Researcher: The target is the ribosomal processing cysteine protease Prp from Catonella, and the binder is an antibody Fv. Residues are numbered sequentially along each chain as shown.
Target sequence: MIKVVVSVDKNGDYKSIEFSGHALFADYGNDIVCAAVSILALNTLNSIEALCGDEFNAIDNAAKGYLKAEFKGKLSEKADLLMKSLMLGLDGISHEYGKKFITILRQEV
Starting design, VH and VL: VH: EVQLVESGGGLVQPGRSLRLSCTTSGFTFSDYDISWFRQAPGKGLEWVGFIVIKKKGSTAEYAAFVKGRFTISRDDSRSIAYLQMTSLKPEDTAVYYCSRDLSLDPNFDYWGQGTLVTVSS VL: DILMTQTPLSLSVTPGQPASISCKSSQSLVDSDGNTHLYWYLQKPGQSPQLLIYEVSKRASGVPERFSGSGSGTDFTLKIRRVEAEDVGVYYCMQDLLLPYTFGQGTKVEIK

Computed backbone of the complex, before any changes:
């Protein structure tokens, strides 16, 4: 099971996103759900850094299938759109495969 | 009528193996995941593991206290799920239940009557 | 793991009187779609568990109207409006949001 925890403030602004799953980001073999989540997560965070210039702290451990990004303030419009696109993709995977494969939690902070 | 019947329980010595069966009827077995639960005498309920439908690859997940020792499998042609237990310990002593598991609510709506496994010298 | 804490652990009720059981989870049981993964089960003496309530407040098929569930987030309640002799047994709350699925310790309801 892949676990995704997204934190938003009362205004709906993204504060952090955390991914965990033992095959995530590393050895996903034939696990198409792990592959899809890994590509979406990494491409989105890389694009926020390279294309939008927004800053975030990243904590990763690919051997344990873990990644967390903590945003350092309100995201730019472009970075916010990329996060919304990421959540749309993750919601789609979750609805197609079910909570036994991927569970998304939303927290207000 | 929806029915699940566990069988295969009994008295075994520590370190031995036992296979439980969950025989089902009254519903389309191939549409349901199957979960196993247990209840030690006089204690509460614990989730043991599940197996997903064949359409989703028949993958299984386990509670930490049984991982590596228990294996869940399914035979859709016979509408039976199995719990293969190895390296049994006295703390595995419990009534074991199977329940059908929906991807949608309500979950675990029908349970079997249970089968007792006693692990003792 | 999500810890499920029930209170009280034991309850003696005069027939026809109400009963109330509390269940608290160590974290929110709400998923990204807004659904809350909280269930109530009754295990009558010598029987397997039977589903009473799913999604906090929805009664399972055939469950009498005297059973009601409420709550949100981390704090949930099962109420029996007028306890009957057939309601004796152990009541469990359960969550299936995250693995491992976990149960409360159980609340034993007896008639006095």
How does this design sit on the target?

Modeller: Structures and binding outcomes here all come from computation; none is a laboratory measurement. In the model, VH gathers around target Lys100. VH Asp33 and Asp101 form salt bridges with it, while Phe50 and Val52 lie against it. VH Lys56 hydrogen-bonds to the backbone of target Tyr97. VL covers the neighbouring strand: Ser32 sits by Ile104 and Arg106, Asp33 hydrogen-bonds to His95, and Asp96 pairs with Lys99. VL Leu97, Leu98 and Leu99 rest on Leu105, Thr103, Lys3 and Met1. This design is the first template.

Researcher: Take VH D33Q. Asp33 touches target Lys100 and forms a salt bridge with it. What does glutamine do?

Modeller: The mutation is predicted to weaken binding severely, so the template stands. The model finds no pose for this candidate that can be trusted, so there are no new contacts to read. A likely reason is charge: glutamine is polar but neutral, and cannot form a salt bridge with the lysine.

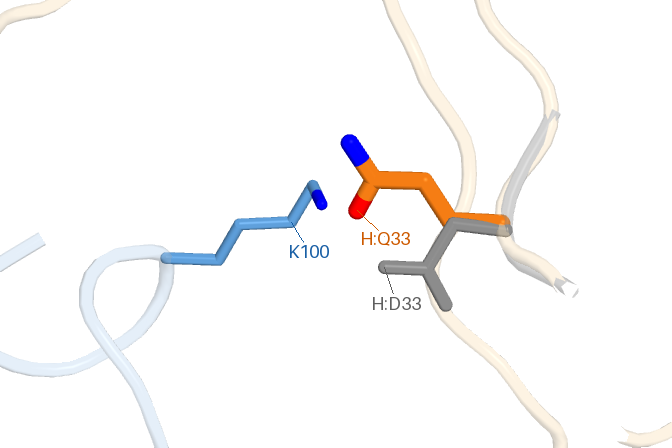
VH D33Q laid onto the template's pose beside target Lys100, with the old side chain gray, the new one orange and the target blue. Each close-up shows one of several predicted models, with close polar atoms joined by dashes; only those that persist from model to model count as bonds in the text.

Researcher: Next is VL L99A. Leu99 rests on target Met1. Does trimming it matter?

Modeller: Hardly: binding is predicted to stay about the same, and the template is kept. Ala99 only grazes Met1. Presumably the leucine's contact there contributes little.

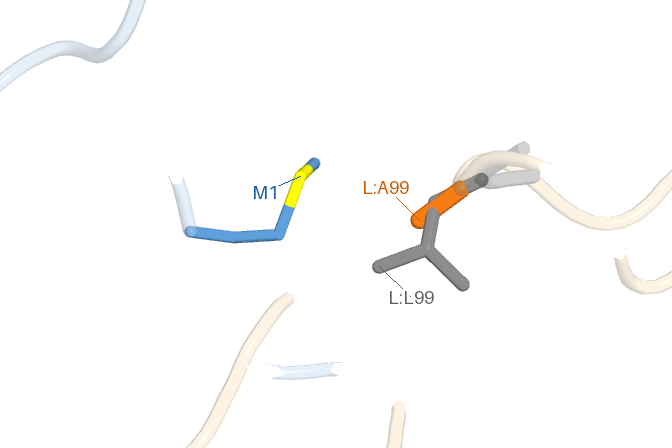
VL L99A beside target Met1.

Researcher: At the same position, what about L99Q, which swaps that greasy side chain for a polar one?

Modeller: This candidate is predicted to strengthen binding, and L99Q enters the template. Gln99 still touches Met1, and its side chain also hydrogen-bonds to the backbone of target Lys100. That added polar contact, which neither leucine nor alanine makes, probably explains the gain.

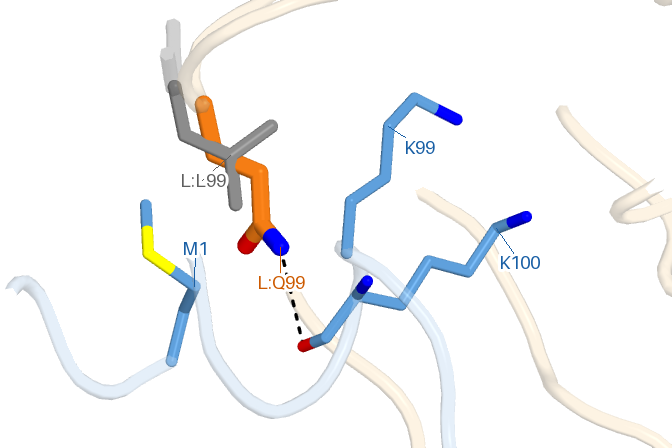
VL L99Q with target Met1, Lys99 and Lys100.

Researcher: Now VL D31E. Asp31 has only a slight contact with target Ile104, and glutamate keeps the charge on a longer side chain.

Modeller: No real change in binding is predicted, and the template stays as it is. Glu31 reaches target Thr103 and rests against it. The extra length finds a neighbour, but apparently not one that adds much.

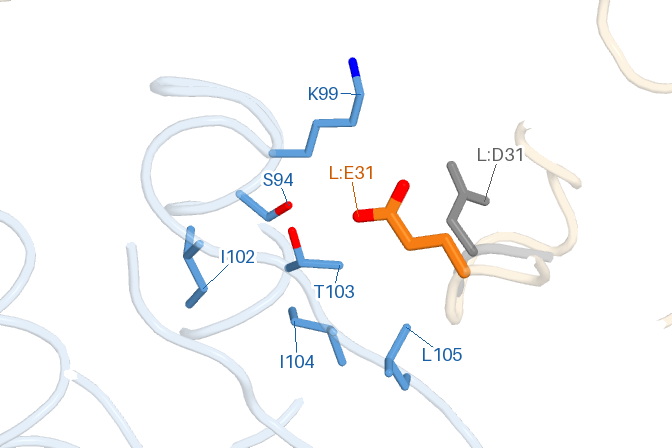
VL D31E near target Thr103 and Ile104.

Researcher: VL S32F puts a large aromatic ring where a small polar residue was. Ser32 touches target Ile104 and Arg106, and pairs with Ile104 backbone to backbone.

Modeller: S32F is predicted to strengthen binding, and it joins L99Q in the template. Phe32 keeps the backbone pairing and spreads over Val6, Met87, Asp91, Ile104 and Arg106. The likely benefit is hydrophobic contact, especially with the valine, methionine and isoleucine. There is a blemish: VL Asp33 now lies close to target Asp91, and both are negative.

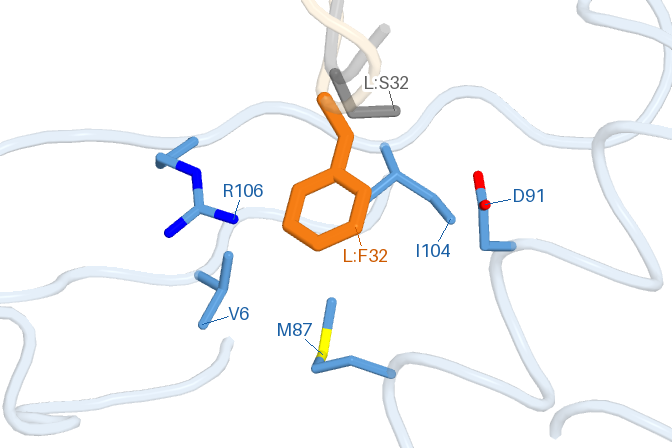
VL S32F among target Val6, Met87, Asp91, Ile104 and Arg106.

Researcher: One candidate combines VH S103Q with VL F32S and Q99L, so both VL positions return to their starting residues. VH Ser103 has no steady contact; Phe32 and Gln99 have the contacts just described.

Modeller: Together, the three are predicted to weaken binding, and the template is unchanged. VH Gln103 merely brushes target Tyr97 and Gly98. Ser32 hydrogen-bonds to the backbone of Ile104 but loses Val6, Met87 and Asp91, while Leu99 returns to Met1 without the hydrogen bond to Lys100. The lost contacts fit the result, though the blame can't be divided among the mutations.

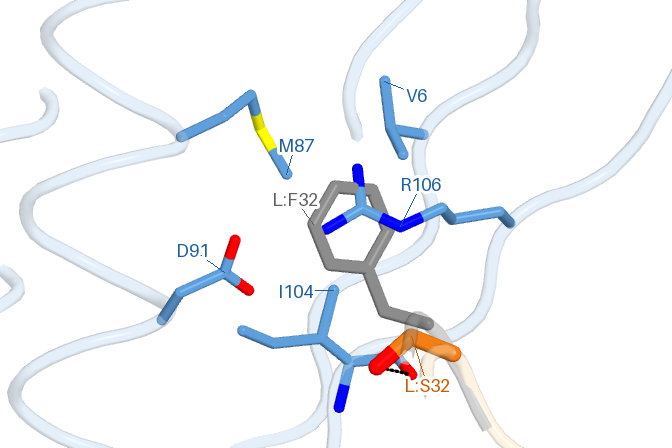
VL F32S, one of three mutations in this candidate, with target Val6, Met87, Asp91, Ile104 and Arg106.

Researcher: Back to VH, with F50Q. Phe50 lies against target Lys100.

Modeller: A severe loss of binding is predicted, and the template holds. Again no dependable pose emerges. Glutamine lacks the aromatic ring that the phenylalanine sets against the lysine, which may be what matters.

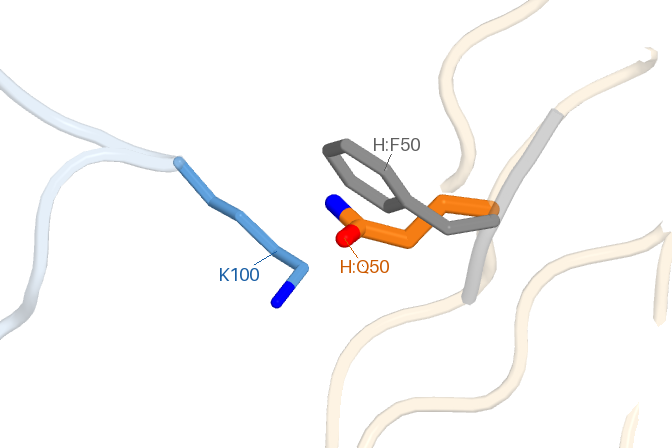
VH F50Q laid onto the template's pose beside target Lys100.

Researcher: Does F50I, which stays hydrophobic, behave differently?

Modeller: No, this mutation too is predicted to weaken binding drastically, with no reliable pose, and Phe50 stays in the template. Since isoleucine is greasy but not aromatic, hydrophobic character alone seems insufficient here.

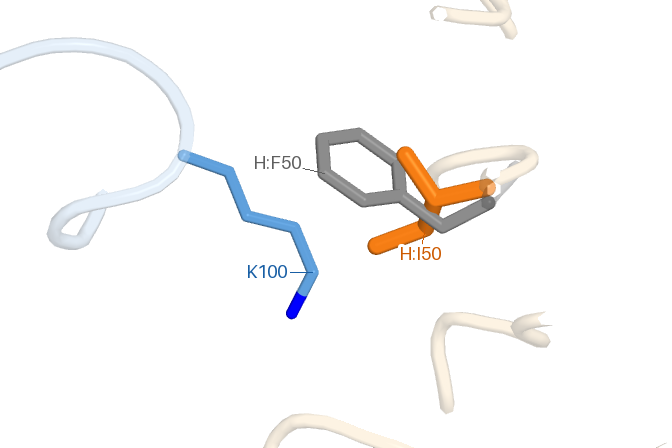
VH F50I laid onto the template's pose beside target Lys100.

Researcher: Then a candidate with an aromatic replacement, VH F50W, plus VL L97G and L98A. In the template, Leu97 touches target Thr103 and Leu105, and Leu98 touches Met1, Lys3 and Thr103.

Modeller: The trio is predicted to weaken binding, though less drastically than F50Q or F50I, so the template remains. Trp50 keeps Lys100 and adds Met1. Gly97 hardly meets Thr103 and Leu105, and Ala98 keeps only Lys3. New hydrogen bonds from VL Gln27, Ser28 and Val30 don't rescue the candidate. Lost hydrophobic contact from the two shortened leucines is a plausible cause, but tryptophan's own effect can't be separated.

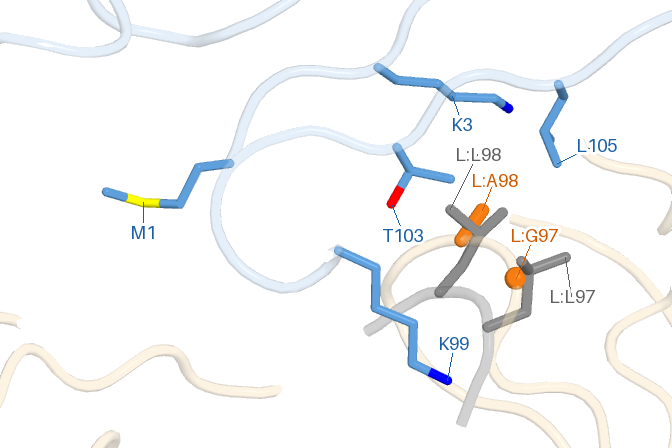
VL L97G and L98A with target Met1, Lys3, Thr103 and Leu105.

Researcher: VL Q99I tests position 99 by itself. Gln99 hydrogen-bonds to the backbone of target Lys100.

Modeller: Q99I is predicted to weaken binding, leaving the template alone. Ile99 rests on Met1, but its hydrocarbon side chain cannot make the hydrogen bond. That matches L99Q, where gaining this bond accompanies the improvement.

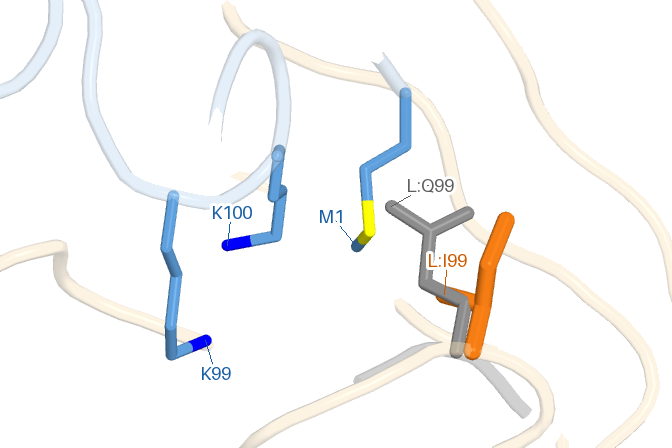
VL Q99I with target Met1, Lys99 and Lys100.

Researcher: Three VH mutations come together next: S58G, D101S and L102P. Asp101 forms a salt bridge with target Lys100; Ser58 and Leu102 have no steady contact.

Modeller: As a set, they are predicted to strengthen binding, and all three enter the template. Ser101 replaces the salt bridge with a hydrogen bond to Lys100, and the backbone of Pro102 makes another. VH Lys56 now hydrogen-bonds to the backbone of Glu96, and VH Leu104 settles against Tyr97 and Gly98. VH Val52 loses Lys100, and VL Asp96 loses its salt bridge with Lys99. The new contacts may outweigh the losses, but no single mutation can claim the credit.

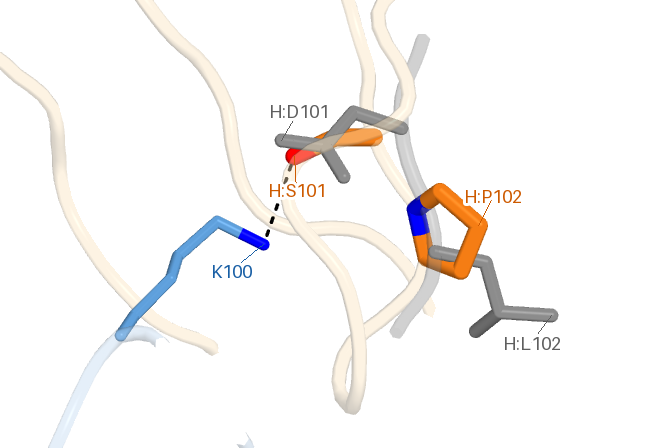
VH D101S and L102P around target Lys100.

Researcher: Another triple: VH D33L and F50D with VL F32G. The two VH residues meet target Lys100, and Phe32 has its broad contact around Ile104.

Modeller: Binding is predicted to collapse, and the template is retained. No credible pose is found. The candidate removes a negative charge and two aromatic rings at once. The aspartate at 50 evidently doesn't make up for these losses, but their shares are unknown.

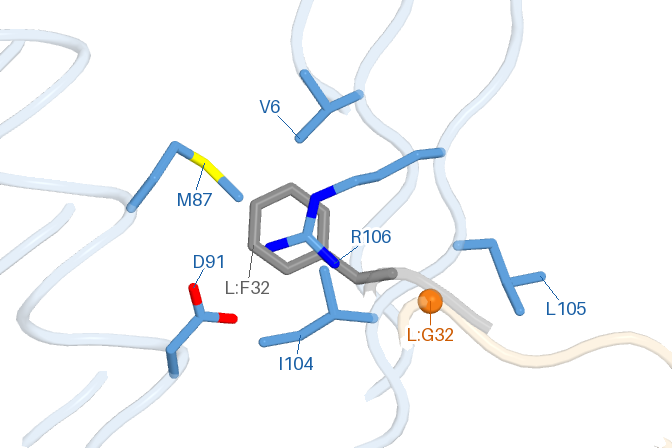
VL F32G, one of three mutations in this candidate, with target Val6, Met87, Asp91, Ile104 and Arg106.

Researcher: VH L104Y is a single mutation. Leu104 touches target Tyr97 and Gly98, and pairs with Lys99 backbone to backbone.

Modeller: It is predicted to weaken binding, so Leu104 stays in the template. Tyr104 keeps the backbone pairing but loses the contacts with Tyr97 and Gly98. The larger, more polar side chain seems to suit this spot less well.

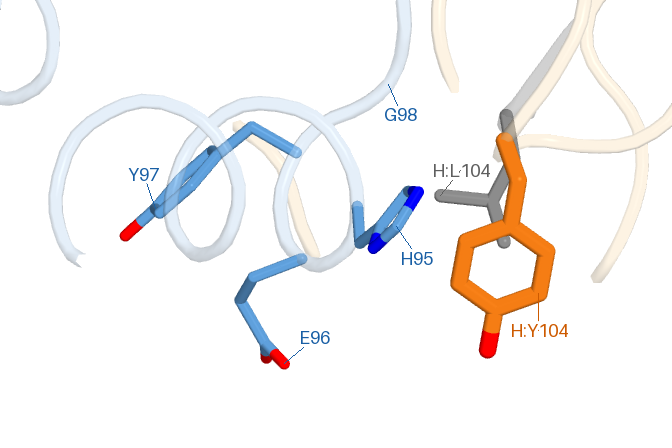
VH L104Y near target His95, Glu96, Tyr97 and Gly98.

Researcher: Consider VH V52R and S101N with VL L97H. Val52 touches target Phe101, Ser101 hydrogen-bonds to Lys100, and Leu97 lies on Thr103 and Leu105, with a backbone hydrogen bond to Thr103.

Modeller: This combination is predicted to weaken binding very strongly; the template survives intact. Without a trustworthy pose, the contacts can't show which mutation is at fault. One suspect is Arg52, which brings positive charge towards a lysine-rich patch.

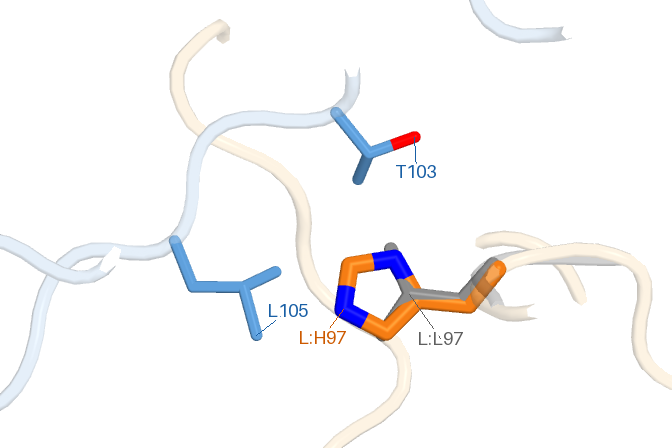
VL L97H laid onto the template's pose beside target Thr103 and Leu105.

Researcher: What of VH P106Y with VL F32L and L98F? Pro106 rests on target Lys100, Phe32 fills its site around Ile104, and Leu98 touches Met1, Lys3 and Thr103.

Modeller: Here too a very large loss is predicted, with no usable pose, and the template doesn't change. All three replacements are hydrophobic, so a change in size or shape may be the problem, but the contacts don't say where.

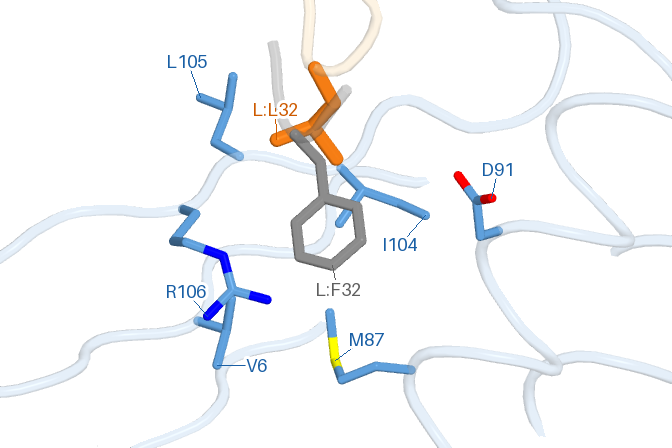
VL F32L, one of three mutations in this candidate, with target Val6, Met87, Asp91, Ile104 and Arg106.

Researcher: VH K56N shortens a side chain that hydrogen-bonds to the backbone of target Glu96 and lies against Tyr97 and Phe101.

Modeller: K56N is predicted to weaken binding drastically, and Lys56 is kept in the template. The binder adopts a different pose, in which Asn56 touches Met1 instead. Asparagine is shorter and uncharged, so it may be unable to replace the lysine's contacts.

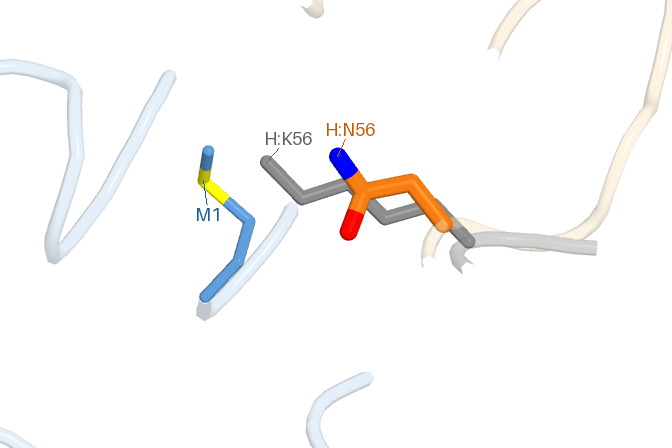
VH K56N near target Met1, with the old binder laid onto the new pose.

Researcher: And VH D33N with VL F32R and L98E? Asp33 holds its salt bridge with target Lys100, while Phe32 and Leu98 keep their hydrophobic contacts.

Modeller: Binding is predicted to suffer badly, no firm pose appears, and the template stands. Asparagine removes the charge facing Lys100, and the two VL mutations put charges where hydrophobic side chains sat. Any of these could hurt; the candidate doesn't isolate them.

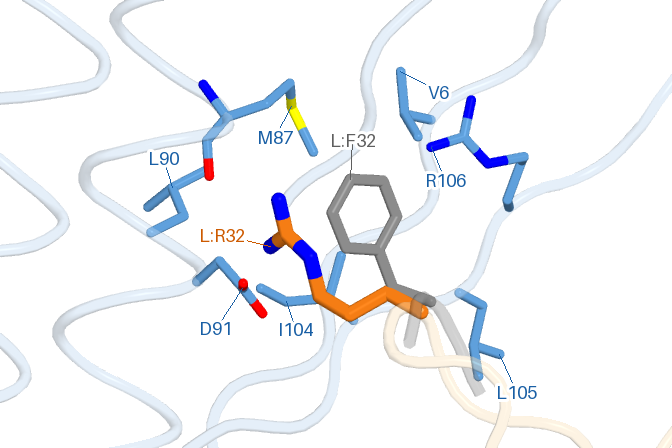
VL F32R laid onto the template's pose, with target Val6, Met87, Asp91, Ile104 and Arg106.

Researcher: Which design is best overall, then?

Modeller: It is the template carrying VL L99Q and S32F with VH S58G, D101S and L102P. It is predicted to bind much more strongly than the starting design, though its modelled interface earns only moderate confidence.
Final design, VH and VL: VH: EVQLVESGGGLVQPGRSLRLSCTTSGFTFSDYDISWFRQAPGKGLEWVGFIVIKKKGGTAEYAAFVKGRFTISRDDSRSIAYLQMTSLKPEDTAVYYCSRSPSLDPNFDYWGQGTLVTVSS VL: DILMTQTPLSLSVTPGQPASISCKSSQSLVDFDGNTHLYWYLQKPGQSPQLLIYEVSKRASGVPERFSGSGSGTDFTLKIRRVEAEDVGVYYCMQDLLQPYTFGQGTKVEIK

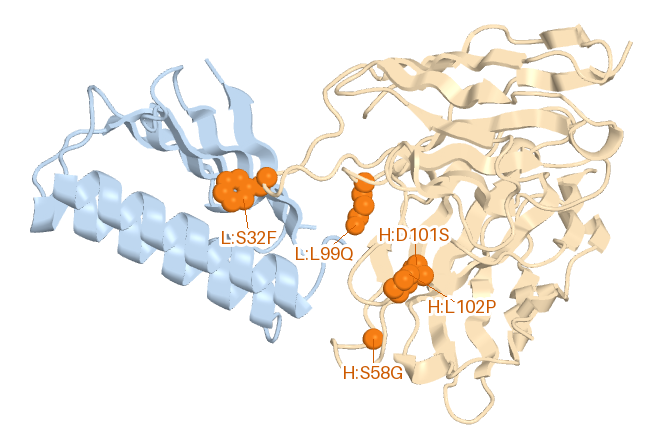
The whole final complex, with the target pale blue, the binder pale orange, and the side chains that differ from the start as orange spheres.

Researcher: What does this target want from a binder?

Modeller: Around target Lys100, the predictions favor a negative charge at VH 33 and an aromatic ring at VH 50. Glutamine alone fails at 33, as do glutamine and isoleucine at 50; tryptophan at 50 remains unresolved. VH 56 favors lysine over asparagine, and VH 104 favors leucine over tyrosine. Serine at VH 101 and proline at 102 look favorable, but only as a set with glycine at 58.

On the VL side, position 32 favors phenylalanine against Val6, Met87 and Ile104. Serine, glycine, leucine and arginine all appear there in losing combinations, so their separate costs are uncertain. Position 99 favors a side chain that can hydrogen-bond to the backbone of Lys100, which glutamine does and isoleucine cannot. Leucines at 97 and 98 look worth keeping, though every test of them is mixed with other mutations.

The things to avoid are losing the negative charge at VH 33, losing the ring at VH 50, and giving up the hydrogen bond at VL 99 for contact with Met1 alone.